Interviewer: The target is a bacterial PIN domain-containing protein, and the binder is a nanobody, numbered straight along its chain rather than by an antibody scheme.

Target: MILVDTSIWSLAFRKKQKTNTDMHIITELSELILNGRVVVIGAIRQEILSGLRDELQFQKLKNKLSIFKDIEVITQDYECAAQFYNQCRRHGIQGSHIDFLICAIAVRHRLEVFTLDQDFKHYQSYIGDCLSIYEPKS

Starting design: QVQLVESGGGLVQPGGSLRLSCVASGFTLDPVEVNWFRQAPGKEREFVAGVFTILDFTYYADSVKGRFTVSRDDAKNTVYLQMNSLKPEDTGVYYCKRFDLLRKLLLWGQGTQVTVSS

Predicted complex (target, then binder):
């Protein structure tokens, strides 16, 4: 199972012209979705939907996202995310609270994180190999 | 009852155009995958083009890129295949296929004949 963060979803749903690299990422995402390998969390779903001002567009996107299972977030995940945040900050690596919640969920459920955000490589340096990052095929 | 019906096939000269329709009944076209396939006489069924409606992502076999375009009309529950600059090699029976992502169910249409000849 692959936890897909907001950066990937934003690329997939934006209307701007896409590069060949962008199209490769969208193809990988499509294959993961077709194989039932994609999960999200409520915070990611919220970020995706919060970008829409038009109610018809909101309802269409909500319907599209309805096939994805949200992973339940428990108290342990928030505490683990706080530990990762402090661990990385002590080494000069800054990230959002949501970034570290994503890391905590991925570690607890042994998920790979699919992201365009290169900061996840920096988080991995201090969280360790228990944090897995999905690498699209070249 | 759930059905896919293709239409719009026919006889056309090389360089001509056709627009195929795949009309869905008993389900919506979102979120699903809808693909076009074709089968020439004596050959295996081959992928032509498709749409992944979750991402509004269209994709094409190399042999049809730049000549064929997939589009859809959600109000009519229809997926289209616009075929331009048709070649004799495009001759065959064209099928649409729907994959329901929630139920993991495949559905094929009955096909529509396209013939490109002088």

How does this design sit on the target?

Designer: The model cannot place it with any certainty. Every structure and outcome we discuss is computed, a presumably sensible guess rather than a measurement. Each variant is built on the best design so far, the reference, and compared with it.

Interviewer: What does E33R do, reversing a charge in the binder's CDR1?

Designer: Without a settled pose, Glu33 has no known partner. Computed binding goes down. The variant is also unplaced, so no contact explains the drop.

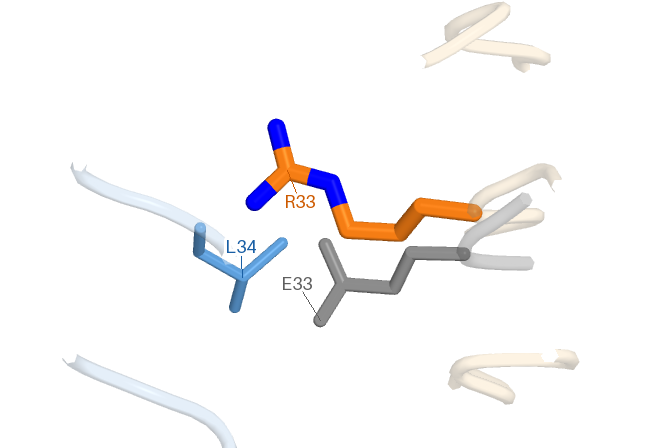
E33R near target Leu34, with the old side chain gray, the new one orange and target residues blue. Throughout, dashed lines are the polar contacts of just the one model drawn; only those that persist from model to model count as bonds in the text.

Interviewer: And F57N, trading an aromatic ring in CDR2 for a small amide?

Designer: Phe57 has no dependable contacts either. The variant is predicted to bind more weakly, and its position stays too uncertain to say why.

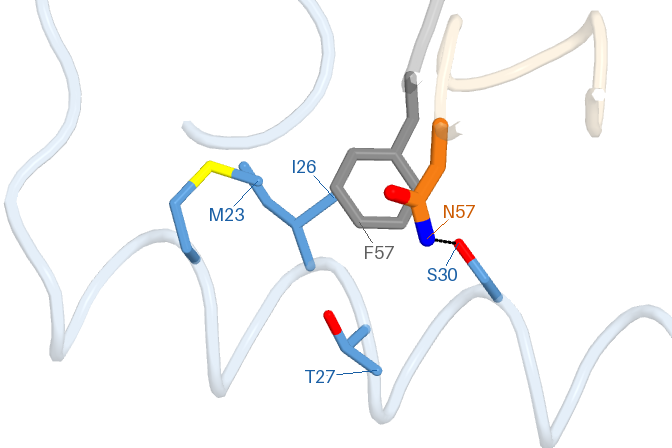
F57N with target Met23, Ile26, Thr27 and Ser30.

Interviewer: What about D30I+I54L+F57L+L101N, spread over all three binding loops?

Designer: None of the old residues can be assigned a partner. The combination is inferior by the score and still finds no definite site. We cannot single out any one mutation as the cause.

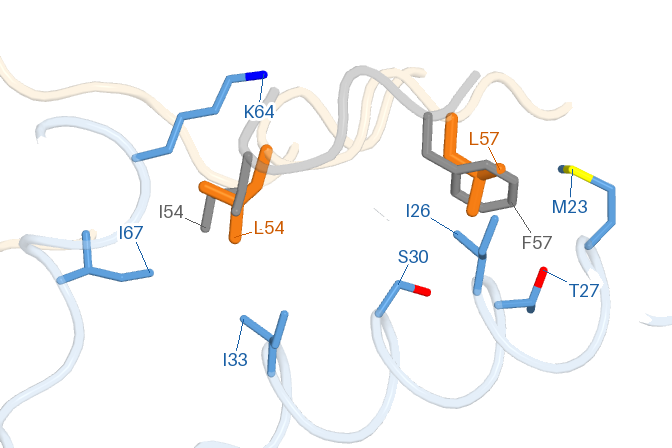
I54L and F57L with target residues including Ile26, Ile33, Lys64 and Ile67.

Interviewer: How does E33D+L55R+F57Y+L102N fare?

Designer: Again, the original contacts are unknown. Computed binding falls, and the pose remains unresolved. Two leucines become polar here, which could remove useful hydrophobic surface, but that is only a guess.

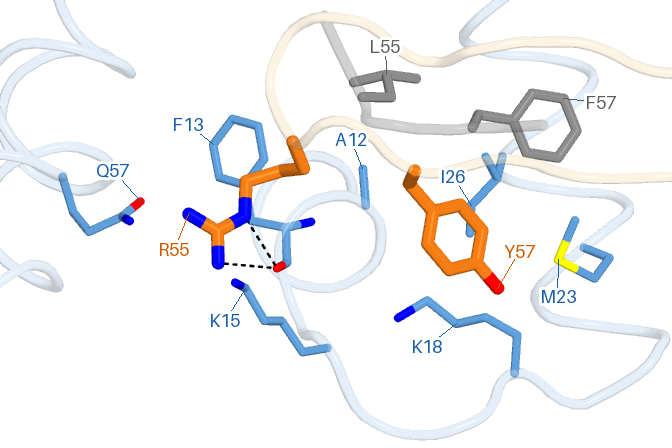
L55R and F57Y with target residues including Phe13, Lys15, Met23 and Ile26.

Interviewer: F99K puts a positive charge in CDR3. What happens?

Designer: Phe99 has no established contact at this stage. With lysine, predicted binding is weaker, and there is no trustworthy interface to explain it. The starting design is still the reference.

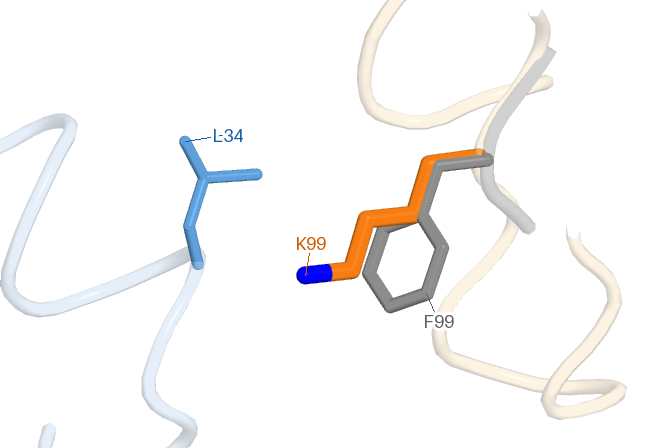
F99K beside target Leu34.

Interviewer: And I54L by itself, in CDR2?

Designer: What Ile54 touches is likewise uncertain. This variant is superior by the score and becomes the reference. The nanobody now has a definite pose: its Leu54 rests against target Ile33, Lys64 and Phe68, and makes a backbone hydrogen bond to Lys64. Leucine branches one carbon farther from the backbone than isoleucine, which may let the loop settle against this patch. The same mutation was in an earlier losing combination, so a group's result can conceal a useful member.

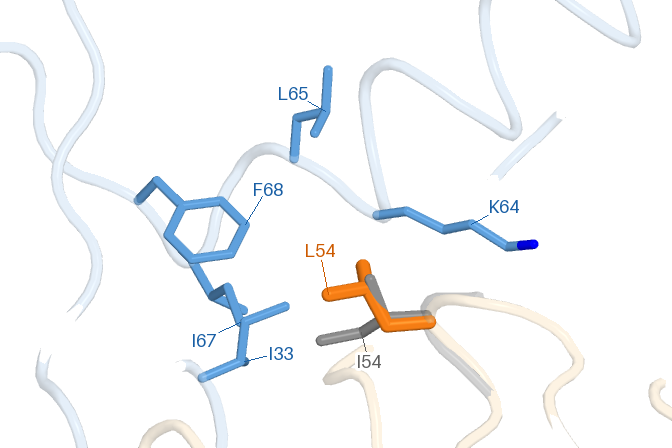
I54L with target Ile33, Lys64, Leu65, Ile67 and Phe68.

Interviewer: From there, what does E33L+F52V do?

Designer: Binder Glu33 lies against target Leu34, and binder Phe52 covers target Ser30, Ile33 and Leu34. Computed binding drops sharply, and the pose becomes uncertain again. Both new side chains are hydrophobic, so greasiness alone seems insufficient along this helix, though we cannot separate their effects.

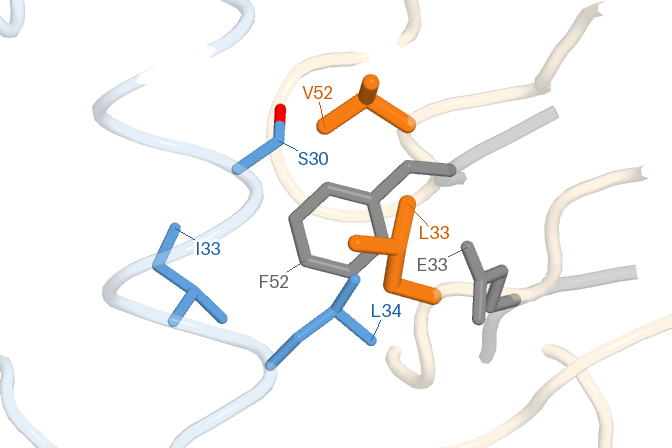
E33L and F52V with target Ser30, Ile33 and Leu34.

Interviewer: What if the ring stays, with F52Y?

Designer: Phe52 starts on that same stretch, from target Ser30 to Leu34. The variant is predicted to bind far more weakly, and the model can no longer place it. Tyrosine adds only a hydroxyl, so perhaps there is no room to lengthen the ring, or no partner for a polar group at its tip.

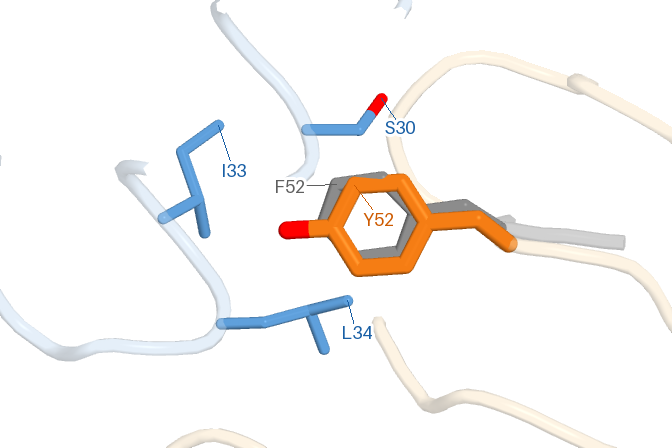
F52Y with target Ser30, Ile33 and Leu34.

Interviewer: How about P31N, back in CDR1?

Designer: Binder Pro31 touches target Ile67. Computed binding goes up a great deal, and this becomes the reference. Asn31 keeps that contact and adds a hydrogen bond to the backbone of target Asn63, which proline has no donor to make.

The neighbours adjust too. Binder Leu54 leaves target Ile33 and gains Phe13 and Ile67, while binder Leu101 moves from target Leu34 to Ile33. Binder Arg72 is also no longer close to the like charge of target Lys64. The gain probably reflects both the new bond and this reseating.

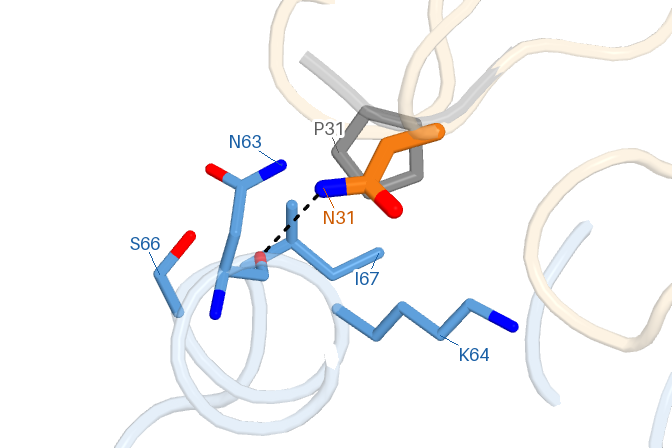
P31N with target Asn63, Lys64, Ser66 and Ile67.

Interviewer: What does F99Y make of the CDR3 ring?

Designer: Binder Phe99 leans on target Leu34. The tyrosine version is inferior by the score, so it is not kept. Tyr99 still reaches Leu34 and its hydroxyl gains no target partner, so the contacts leave the decline unexplained.

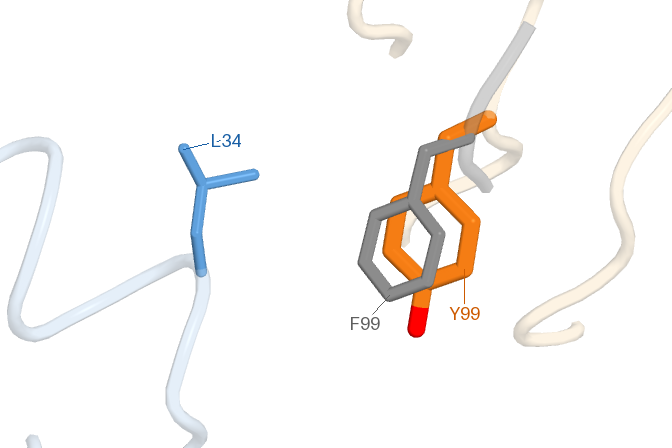
F99Y next to target Leu34.

Interviewer: And E33R+F52D+F57V+R103T together?

Designer: Binder Glu33 touches target Leu34, and Phe52 covers target Ser30, Ile33 and Leu34. Binder Phe57 lies along target Met23, Ile26 and Thr27, while Arg103 has no lasting contact. The variant is predicted to bind more tightly, and all four mutations enter the reference.

Binder Arg33 keeps Leu34, hydrogen-bonds to target Ser30 and forms a salt bridge with target Glu31. Binder Asp52 also hydrogen-bonds to Ser30. The smaller Val57 retains only Ile26, and Thr103 stays off the target. Elsewhere, binder Leu55 gains target Ile33, and Leu101 trades target Ile67 for Leu34.

A plausible reading is that polar partners now match the helix's polar residues while leucines cover what Phe52 vacates. No single mutation earns the credit, and E33R alone lowered computed binding in the starting design, so context seems to matter.

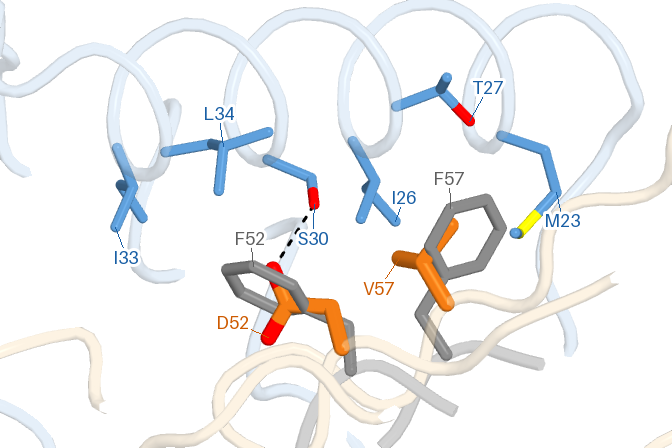
F52D and F57V with target Met23, Ile26, Thr27, Ser30, Ile33 and Leu34.

Interviewer: How does F99Y behave on this new background?

Designer: Phe99 still sits against target Leu34. Computed binding is essentially unchanged, and the reference keeps phenylalanine. Tyr99 holds the same contact, and binder Thr53 picks up a backbone hydrogen bond to target Lys64. In neither background does the hydroxyl appear to offer an advantage.

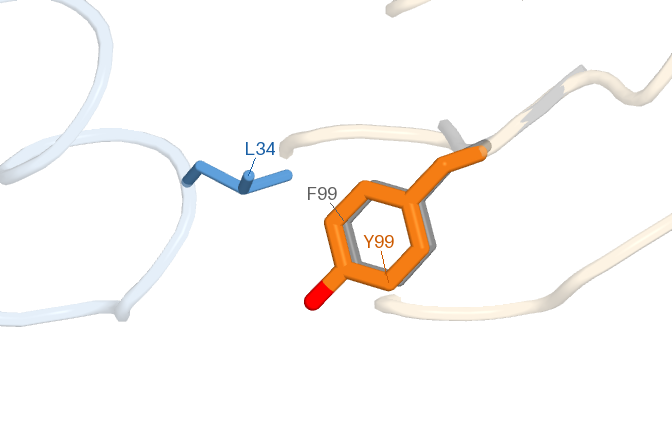
F99Y and target Leu34.

Interviewer: What comes of L54I+D56R in CDR2?

Designer: Binder Leu54 nestles among target Phe13, Lys64, Ile67 and Phe68, with its backbone bond to Lys64. Binder Asp56 makes a salt bridge to that same lysine. Computed binding goes down steeply, and no reliable pose survives. Arginine would put a positive charge beside Lys64, and isoleucine undoes the change that first settled the loop. Either or both could be responsible.

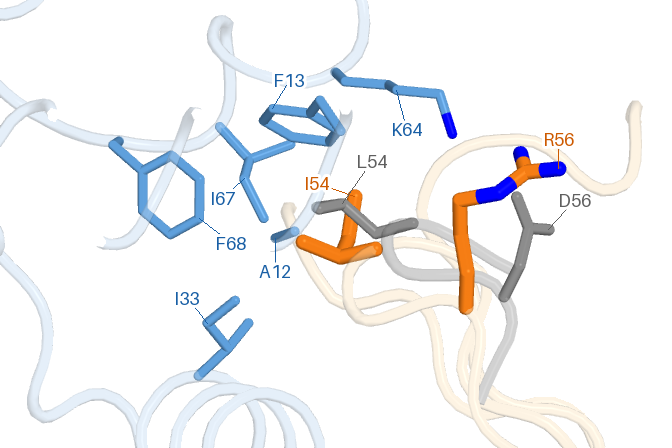
L54I and D56R laid onto the reference pose, with target residues including Phe13, Lys64, Ile67 and Phe68.

Interviewer: And N31D+F99Y+L102K+L106E?

Designer: Binder Asn31 bonds to the backbone of target Asn63 and touches Ile67. Binder Leu102 also meets Ile67, Phe99 meets target Leu34, and Leu106 has no regular partner. The variant is far inferior by the score, and its placement becomes doubtful. Aspartate cannot donate a hydrogen bond as asparagine does, and lysine brings charge to a hydrophobic contact. Those are likelier causes than F99Y, which was neutral alone on this reference, but neither is isolated.

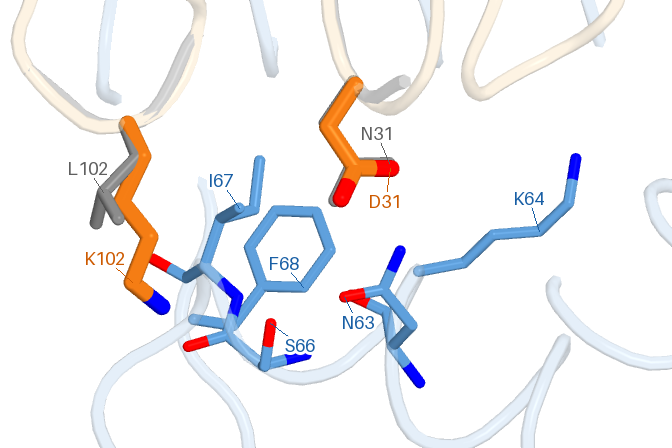
N31D and L102K laid onto the reference pose, with target Asn63, Lys64, Ser66, Ile67 and Phe68.

Interviewer: What about T58L+L105E?

Designer: Neither binder Thr58 in CDR2 nor Leu105 in CDR3 keeps contact with the target. Computed binding goes up, and both mutations are carried forward. The new side chains also stay clear of the target, but binder Tyr59 gains a hydrogen bond to target Glu31. The effect may be indirect, through loop positioning, and cannot be assigned to either mutation.

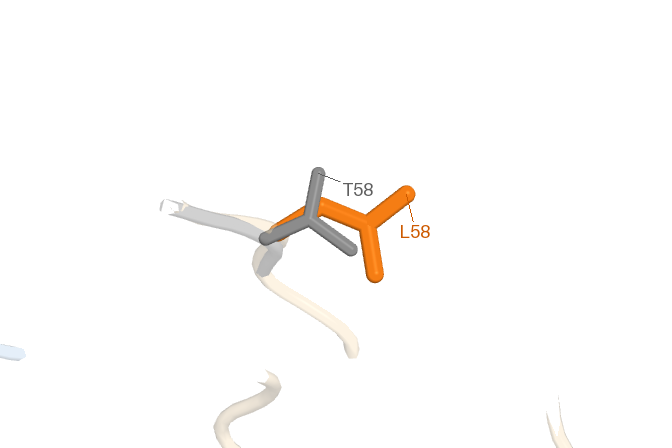
T58L, with no target residue near enough to be drawn.

Interviewer: Which design comes out best overall?

Designer: That one, which carries P31N+E33R+F52D+I54L+F57V+T58L+R103T+L105E. It is predicted to bind far more tightly than the start, and the model is confident of its interface.

Final design: QVQLVESGGGLVQPGGSLRLSCVASGFTLDNVRVNWFRQAPGKEREFVAGVDTLLDVLYYADSVKGRFTVSRDDAKNTVYLQMNSLKPEDTGVYYCKRFDLLTKELLWGQGTQVTVSS

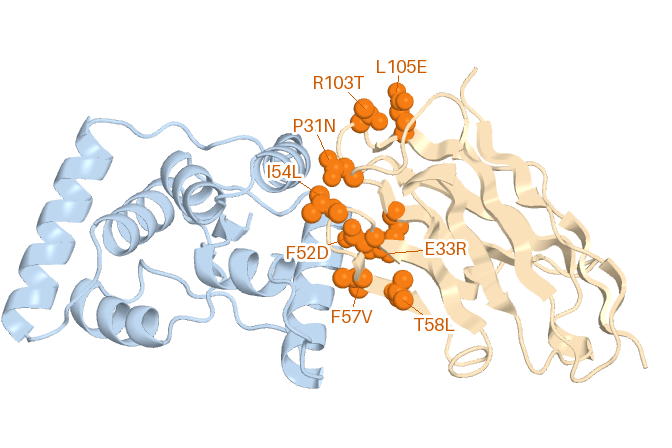
The final complex, with the target pale blue, the binder pale orange and side chains that differ from the start as orange spheres.

Interviewer: So what does this target want from a binder?

Designer: The predictions favor a hydrophobic centre with matched polar groups around it. In CDR2, Leu54 fits against target Phe13, Lys64, Ile67 and Phe68, and Leu55 against target Phe13, Ile26, Leu29, Ser30 and Ile33. The small Val57 lies by target Thr27 and Ser30. From CDR3, Phe99, Leu101 and Leu102 supply nonpolar cover for target Ile33, Leu34 and Ile67.

On one side, binder Asn31 provides a donor for the backbone of target Asn63. Target Lys64 takes a negative charge from binder Asp56 and backbone hydrogen bonds from Thr53 and Leu54. On the other side, target Ser30 takes hydrogen bonds from binder Arg33, Asp52 and Tyr59, with Arg33 and Tyr59 also engaging target Glu31.

The predictions argue against isoleucine at binder position 54, proline at 31 and tyrosine at 52, and tyrosine at 99 brings no benefit. With less certainty, since these changes came in groups, they also disfavor a positive charge facing target Lys64, losing the donor at binder position 31, and charging the leucine at 102.